Designing a nanobody against L-rhamnose mutarotase

How does a binder grip a surface where acidic side chains, which are costly to strip of water, lie beside hydrophobic ones? That is the problem posed by this site on L-rhamnose mutarotase from Halobacteria.

Target sequence: MARIAFHLEIADGQREAYREAHEDVPEWLEEAYLDSDAGLETYSVFEQDGHVFGFMELEDPEAIEEVMETSDAQARWAEQMDGITVDDDSDQWMDEVYRMI

Starting nanobody: EVQLVESGGGLVKPGGSLRLSCAASGFTISRYIMAWFRQAPGKEREFVSAISRLGAIHYADSVKGRFTISRDNAKNSLYLQMNSLRAEDTAVYYCAATQNIFIPVTDPEKWSYWGQGTLVTVSS

Structure prediction before any mutation:
């Protein structure tokens, strides 16, 4: 079971829009993730002060990259998030520096 | 300063092979999504292949089975092995990089860094 995490930032003034978008995440997006070969066990997204952290436990990180980078569902969601998240060139995948369990 | 420099282009006959290289400086390629795009005269830049940070590899349908993307982290370089070349593969080939993990890889407007390109001509 792999653990992966990412960070991104919300554009200035867009925190409410970001939170509202996640109040009713579309089933077509959730199904793209859950129906993949990644073996997704958990996926949580946290936000504080315009900083977003996503965390997943899954069997196959390459399979989740497939969903994130090539699925029509993710492309459609990315269009809806356009202008809400910062589109800069910061390193978004995070390194795991500690695991207790 | 981030730089991407392509090389290896040239003239080749149909059915032939070429290997393109992209030397990266100013960043570590293993922390980026890396891609090849191409642009034929009079056409829009189109996706060829990508290799992603966690290991996913993508190919456009038109090149799948003929082209192989790879990277060498020790040399900080990206490669594209092109086999069974066809006239329609004639284009300027570009190396591209991004750290944004939420882009559709096929959309050239979403990539952060580009090389200047190397010309591949497939002709009798």
């Amino acid at each position: 079971m792999a653990r992966i995490a990412f960070h991104l930032e919300i554009a200035d003034g867009q925190r409410e829009a970001y939170r509202e978008a996640h109040e009713d995440v579309p089933e077509w997006l959730e199904e793209a993730y859950l129906d993949s070969d990644a073996g997704l066990e958990t996926y949580s997204v946290f936000e504080q002060d315009g900083h977003v952290f996503g965390f997943m436990e899954l069997e196959d990180p390459e399979a989740i990259e497939e969903v994130m980078e090539t699925s029509d569902a993710q492309a459609r969601w990315a269009e809806q998030m356009d202008g809400i998240t910062v589109d800069d060139d910061s390193d978004q995948w995070m390194d795991e520096v500690y695991r207790m369990i | 300063e981030v730089q991407l420099v392509e090389s290896g282009g040239g003239l080749v006959k149909p059915g032939g092979s070429l290997r393109l290289s992209c030397a990266a400086s100013g960043f570590t390629i293993s922390r980026y999504i890396m891609a090849w795009f191409r642009q034929a005269p009079g056409k829009e830049r189109e996706f060829v292949s990508a290799i992603s940070r966690l290991g996913a590899i993508h190919y456009a349908d038109s090149v799948k089975g003929r082209f192989t993307i790879s990277r060498d982290n020790a040399k900080n370089s990206l490669y594209l092995q092109m086999n069974s070349l066809r006239a329609e593969d004639t284009a300027v080939y570009y190396c591209a990089a991004t750290q944004n993990i939420f882009i559709p890889v096929t959309d050239p407007e979403k990539w952060s860094y580009w090389g200047q390109g190397t010309l591949v001509t497939v002709s009798s």

Every structure and binding outcome here is computed, not measured. Residues are numbered sequentially along each chain, not by an antibody scheme. Substitutions are always in the binder, whose binding loops are CDR1, CDR2 and CDR3. Each round is made from, and compared with, the baseline, meaning the best design so far.

1. Q: In CDR3, Phe102 rests against target Phe6, Leu8, Met68 and Gln92, while Val105 pairs backbones with target Glu69. If I introduce p.Phe102Met + p.Val105Tyr, does predicted binding go down? A: Yes, it drops sharply. No reliable complex emerges, so there are no new contacts to read. Losing the ring at 102 or crowding at 105 could be responsible.

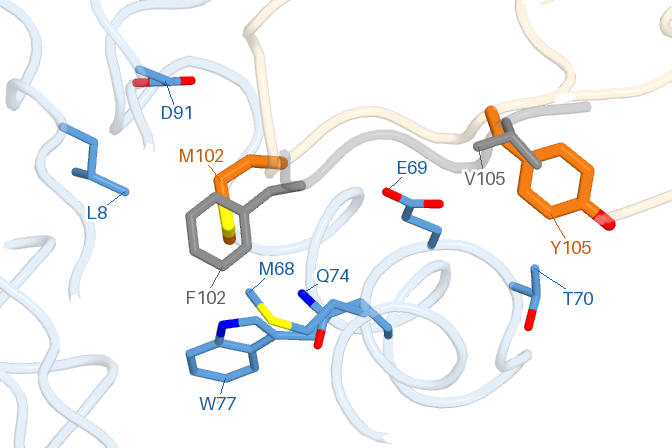
p.Phe102Met + p.Val105Tyr near target Leu8, Met68 and Glu69, with old side chains gray, new ones orange and target residues blue. Only one of the repeated predictions is pictured each time, with dashes for its possible hydrogen bonds; the text goes by what most predictions agree on, which may be fewer bonds.

2. Q: Ile101 in CDR3 contacts target Phe6, Met68, Gln92 and Trp93. With p.Ile101Leu, is modelled binding tightened or loosened? A: Seemingly neither, so Ile101 stays. Leucine keeps the same partners and the backbone hydrogen bond to target Gln92, suggesting that this patch accepts either branching pattern.

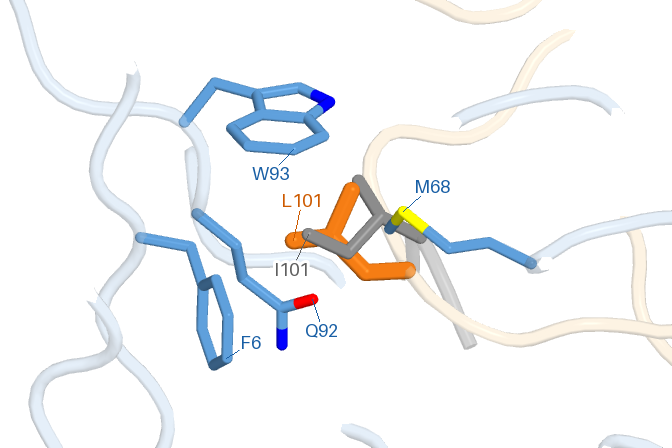
p.Ile101Leu among target Phe6, Met68, Gln92 and Trp93.

3. Q: Ile33 (CDR1) and Pro104 (CDR3) graze target Glu69, and Ser112 (CDR3) hydrogen-bonds to target Asp89. Does p.Ile33Leu + p.Pro104Gly + p.Ser112Asp make this a weaker predicted binder? A: Yes, far weaker. No dependable binding mode is found. Aspartate may be repelled by the target's acidic loop, and glycine may slacken CDR3, but no substitution is tested alone.

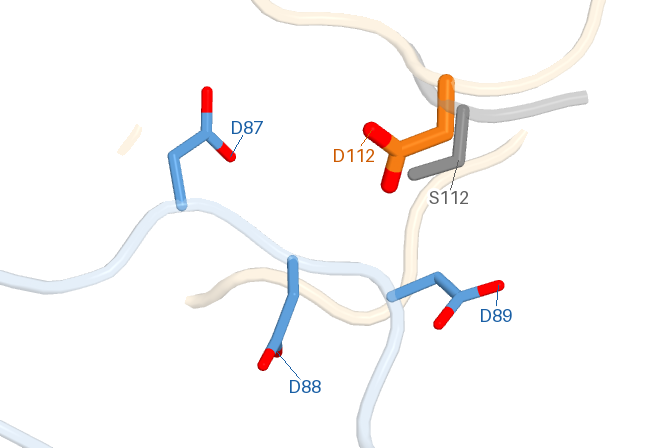
p.Ser112Asp beside target Asp87, Asp88 and Asp89.

4. Q: Arg31 (CDR1) forms salt bridges with target Asp91 and Asp95, and Ser52 (CDR2) hydrogen-bonds to target Glu69. If I introduce p.Arg31Ser + p.Ser52Asp, does computed binding go down? A: Yes, steeply. The binder cannot be placed with confidence. Removing a positive charge while adding a negative one probably suits this acidic surface poorly.

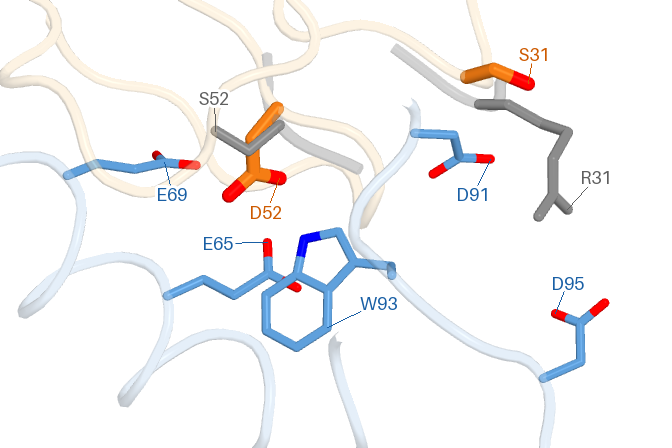
p.Arg31Ser + p.Ser52Asp with target Glu65, Glu69, Asp91 and Asp95.

5. Q: Tyr113 in CDR3 only brushes target Asp89. With p.Tyr113Lys, is predicted binding tightened or loosened? A: Seemingly neither, and the baseline stands. Lysine forms a salt bridge with that aspartate, while binder Leu54 loses touch with target Ile4. The new ion pair may only just repay the cost of displacing water.

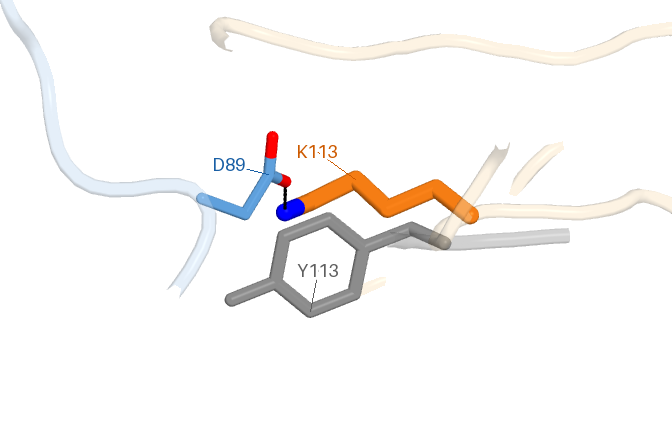
p.Tyr113Lys next to target Asp89.

6. Q: Leu54 in CDR2 lies against target Ile4, Pro61, Glu65 and Trp93, and binder Phe102 covers the patch around target Phe6. Does p.Leu54Ala + p.Phe102Val make this a weaker binder in the model? A: Yes, much weaker. No trustworthy complex results. Both side chains shrink, so lost hydrophobic burial is a likely cause, though their shares cannot be separated.

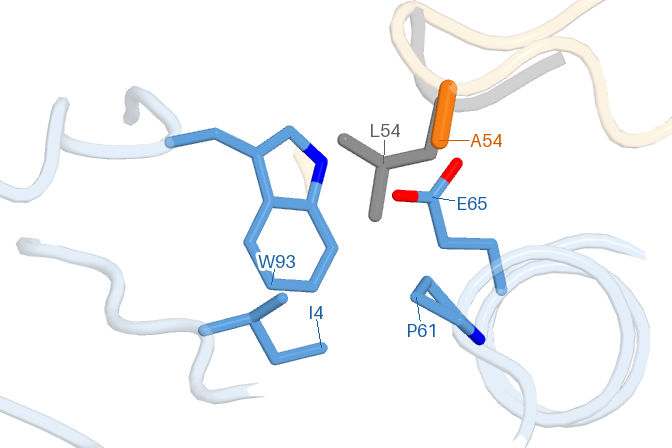
p.Leu54Ala with target Ile4, Pro61, Glu65 and Trp93.

7. Q: Binder Arg31 pairs with target Asp91 and Asp95. If I introduce p.Arg31Lys, does expected binding go down? A: No, it holds about steady, and Arg31 stays. Lysine finds no lasting partner, and binder Arg53 loses its salt bridge to target Asp91. These particular pairs seem dispensable, although the retained charge may still help from a distance.

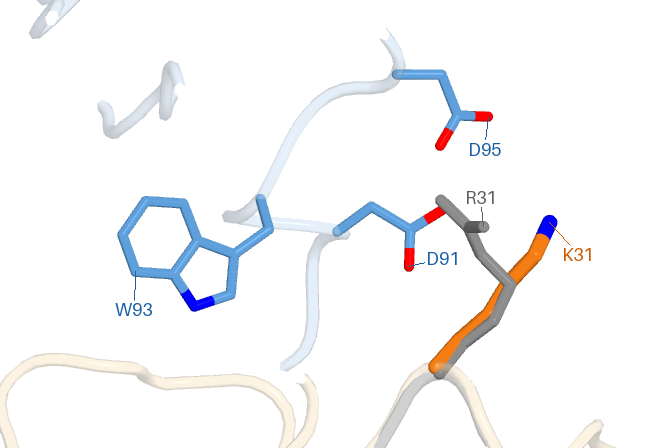
p.Arg31Lys near target Asp91, Trp93 and Asp95.

8. Q: Binder Arg31 meets target Asp91 and Asp95; in CDR2, Ser52 bonds to target Glu69, and the Gly55 backbone to target Glu65. With p.Arg31Gly + p.Ser52Asp + p.Gly55Ser, is computed binding tightened or loosened? A: Greatly loosened, by the look of it. No convincing placement emerges. As in round 4, aspartate lands beside a target glutamate, but both rounds also remove Arg31, so the cause stays unresolved.

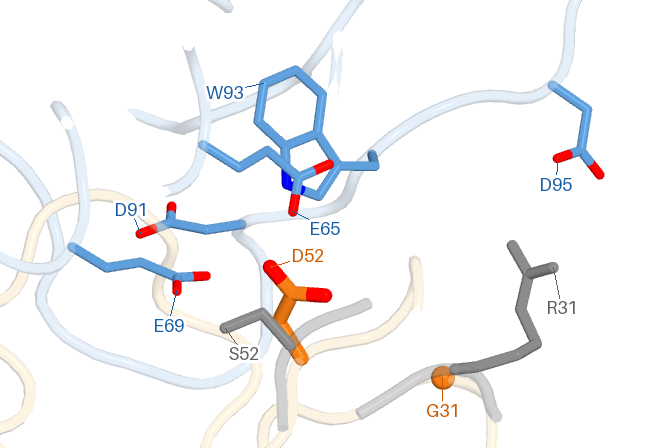
p.Arg31Gly + p.Ser52Asp with target Glu65, Glu69, Asp91 and Asp95.

9. Q: In CDR1, Tyr32 skims target Asp89, and binder Ile33 skims target Glu69. Does p.Tyr32Gly + p.Ile33Phe make this a weaker predicted binder? A: Yes, weaker. The new Phe33 leans on the glutamate, while Gly32 has no steady partner. Despite gains elsewhere, binder Ile101 loses contact with target Met68. Added bulk or flexibility may shift the neighbouring loop.

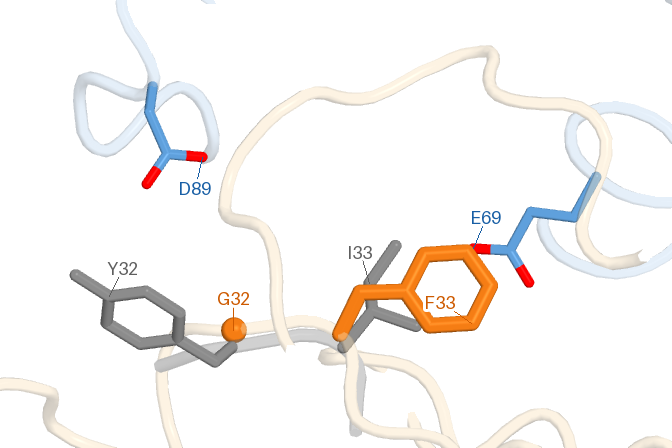
p.Tyr32Gly + p.Ile33Phe near target Glu69 and Asp89.

10. Q: Pro104 in CDR3 hardly reaches target Glu69. If I introduce p.Pro104Arg, does modelled binding go down? A: No, it goes up, and this becomes the baseline. Arginine forms a salt bridge with target Asp72 and hydrogen-bonds to the backbone of target Ser71. Its long, positive side chain probably helps by reaching partners that proline cannot.

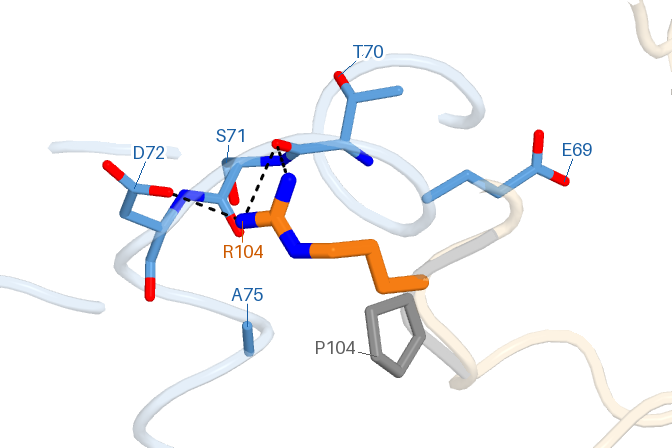
p.Pro104Arg alongside target Glu69, Ser71 and Asp72.

11. Q: Binder Leu54 nestles by target Pro61, Glu65 and Trp93, and binder Arg104 holds target Ser71 and Asp72. With p.Leu54Asn + p.Arg104Leu, is predicted binding tightened or loosened? A: Loosened, by the look of it. Asn54 hydrogen-bonds to target Glu65 but leaves Trp93, and binder Arg53 and Gly55 lose their backbone bonds to that glutamate. Leu104 merely touches target Thr70. Both the lost salt bridge and the disturbed CDR2 plausibly contribute.

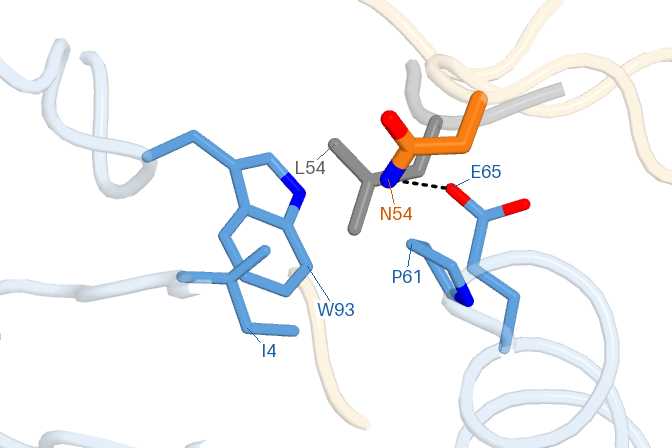
p.Leu54Asn with target Ile4, Pro61, Glu65 and Trp93.

12. Q: Binder Ile33 grazes target Glu69, binder Phe102 contacts target Phe6, Leu8 and Met68, and binder Ser112 bonds to target Asp89. Does p.Ile33Lys + p.Phe102Trp + p.Ser112Lys make this a weaker binder in the model? A: No, a stronger one, and all three carry forward. Lys33 forms a salt bridge with target Glu69, Trp102 keeps the hydrophobic contacts and adds target Gln74, and Lys112 lies against target Asp89. Binder Arg53 also pairs with target Asp95. Complementary charge and a broader ring may both help, but neither is isolated.

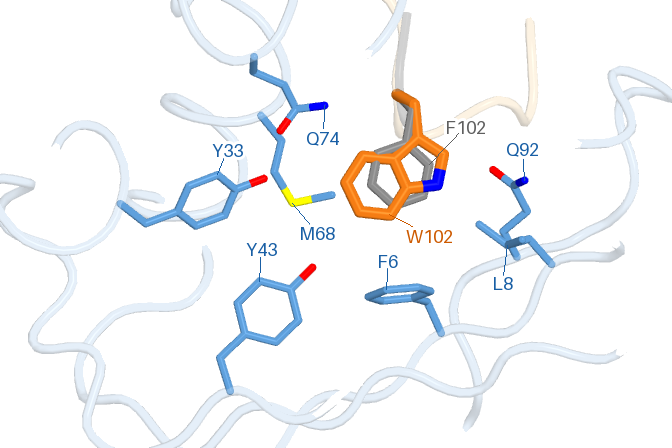
p.Phe102Trp among target Phe6, Leu8, Met68 and Gln74.

13. Q: Ile103 in CDR3 makes only glancing contact with target Met68 and Glu69. If I introduce p.Ile103Ala, does computed binding go down? A: No, it holds roughly steady, and Ile103 stays. Alanine still brushes the glutamate, suggesting that the larger side chain adds little to the interface.

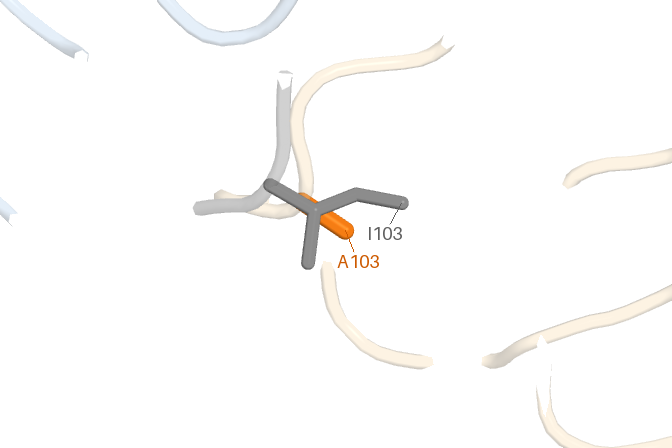
p.Ile103Ala, with no target residue close enough to draw.

14. Q: Binder Tyr32 skims target Asp89, binder Arg53 engages target Glu65, Asp91, Trp93 and Asp95, and binder Leu54 contacts target Pro61, Glu65 and Trp93. With p.Tyr32Asp + p.Arg53His + p.Leu54Ile, is expected binding tightened or loosened? A: Much loosened, it appears. His53 loses arginine's salt bridges and its bond to the backbone of target Trp93. Asp32 finds no stable partner, while Ile54 keeps leucine's contacts. The shift toward negative charge is a plausible explanation.

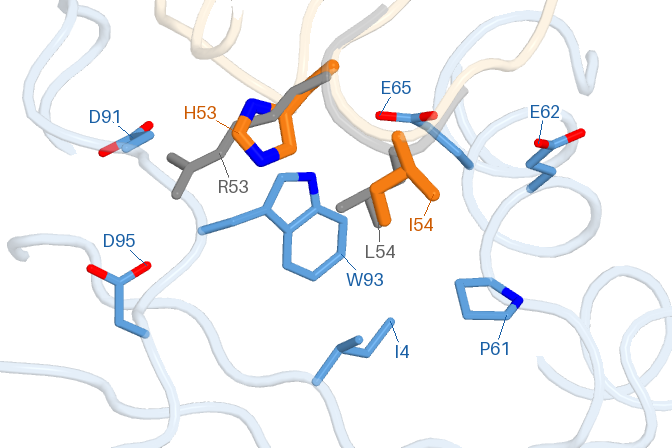
p.Arg53His + p.Leu54Ile near target Glu65, Asp91, Trp93 and Asp95.

15. Q: Binder Lys112 lies against target Asp89. Does p.Lys112Val make this a weaker predicted binder? A: No, it is essentially unchanged, and Lys112 stays. Valine touches the same aspartate, though some hydrogen bonds elsewhere lapse. Lysine makes no salt bridge in this baseline, which may explain why it is replaceable.

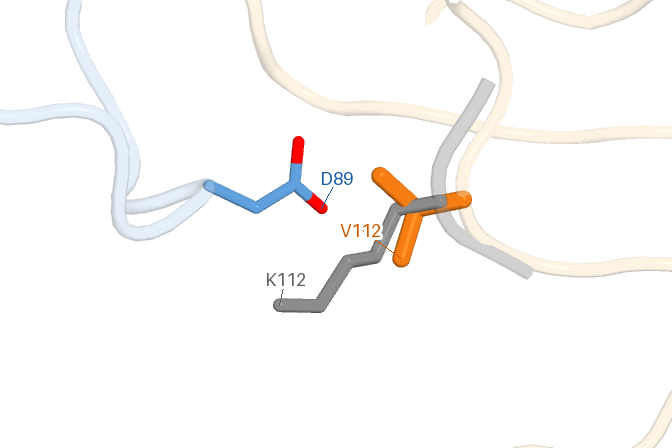
p.Lys112Val beside target Asp89.

16. Q: Binder Tyr32 brushes target Asp89, and Gln99 in CDR3 runs along target Asp89, Ser90 and Asp91, hydrogen-bonding to the aspartates. If I introduce p.Tyr32Asn + p.Gln99Asn, does modelled binding go down? A: No, it goes up, and both join the baseline. Asn99 bonds to the backbones of target Asp88 and Ser90, while Asn32 grazes target Asp91. Binder Lys112 now forms salt bridges with target Asp87 and Asp89, although binder Arg53, Thr98 and Asn100 lose polar contacts. The shorter side chains may together let CDR3 settle better against the acidic loop.

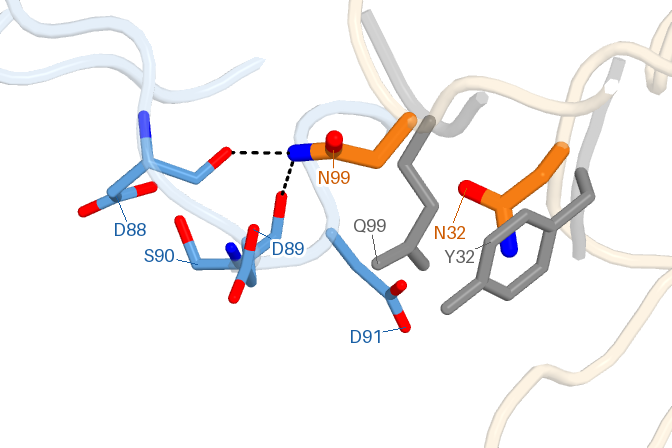
p.Tyr32Asn + p.Gln99Asn with target Asp88, Asp89, Ser90 and Asp91.

17. Q: Ala56 in CDR2 sits against target Glu65 and Glu66, its backbone bonded to the former. With p.Ala56Ile, is predicted binding tightened or loosened? A: Greatly loosened, by the look of it. Isoleucine contacts target Glu62 and Glu65, but the backbone bond disappears. Binder Arg53 pairs with target Glu65, giving up its backbone bond there and its bridge to target Asp95. The branched side chain probably displaces CDR2 along the helix.

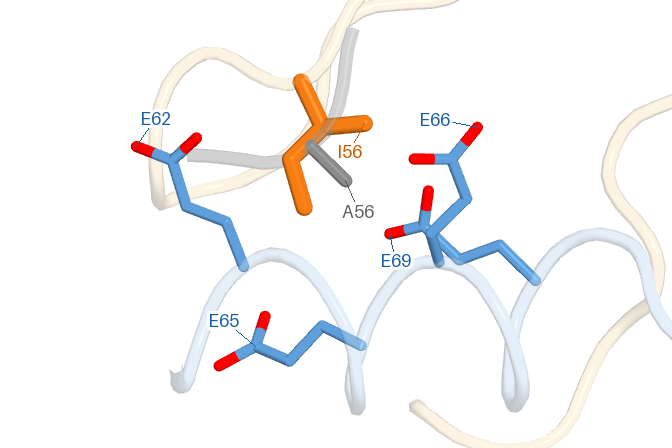
p.Ala56Ile against target Glu62, Glu65, Glu66 and Glu69.

The best design is the baseline from round 16, carrying p.Tyr32Asn + p.Ile33Lys + p.Gln99Asn + p.Phe102Trp + p.Pro104Arg + p.Ser112Lys. It is predicted to bind far better than the starting nanobody, with a confidently modelled interface.

Final sequence: EVQLVESGGGLVKPGGSLRLSCAASGFTISRNKMAWFRQAPGKEREFVSAISRLGAIHYADSVKGRFTISRDNAKNSLYLQMNSLRAEDTAVYYCAATNNIWIRVTDPEKWKYWGQGTLVTVSS

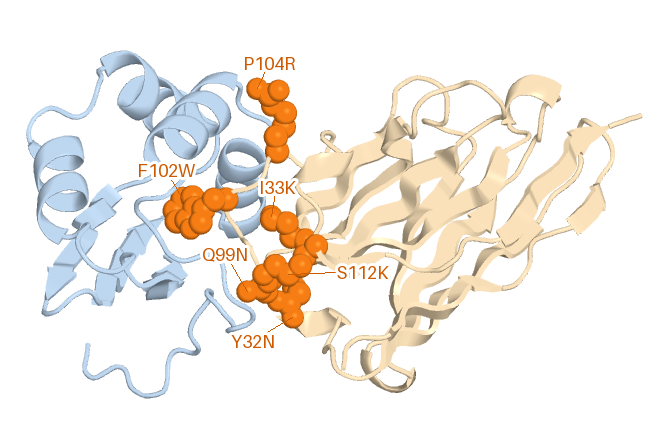
The whole final complex, with the target pale blue, the binder pale orange and side chains that differ from the start as orange spheres.

What does this target want from a binder? The predictions favor a hydrophobic center ringed by positive and hydrogen-bonding groups. At the center, isoleucine or leucine at binder position 101 and a large aromatic at 102 cover target Phe6, Leu8 and Met68, while binder Leu54 meets target Pro61 and Trp93. Around it, binder Arg104 pairs with target Asp72, the only gain traced to a single substitution, and binder Lys33 and Arg53 meet target Glu69 and Asp95, respectively. Asparagines at 32 and 99 are favored together, with binder Lys112 reaching the acidic loop. Position 56 is best kept small, apparently so that the CDR2 backbone can hold target Glu65.

The predictions argue against bulk at 56 and, with the caution due to combined substitutions, against acidic residues at 32, 52 or 112 and smaller side chains at 54 or 102. They do not reward every salt bridge: gaining one at 113 or losing those at 31 leaves expected binding about the same.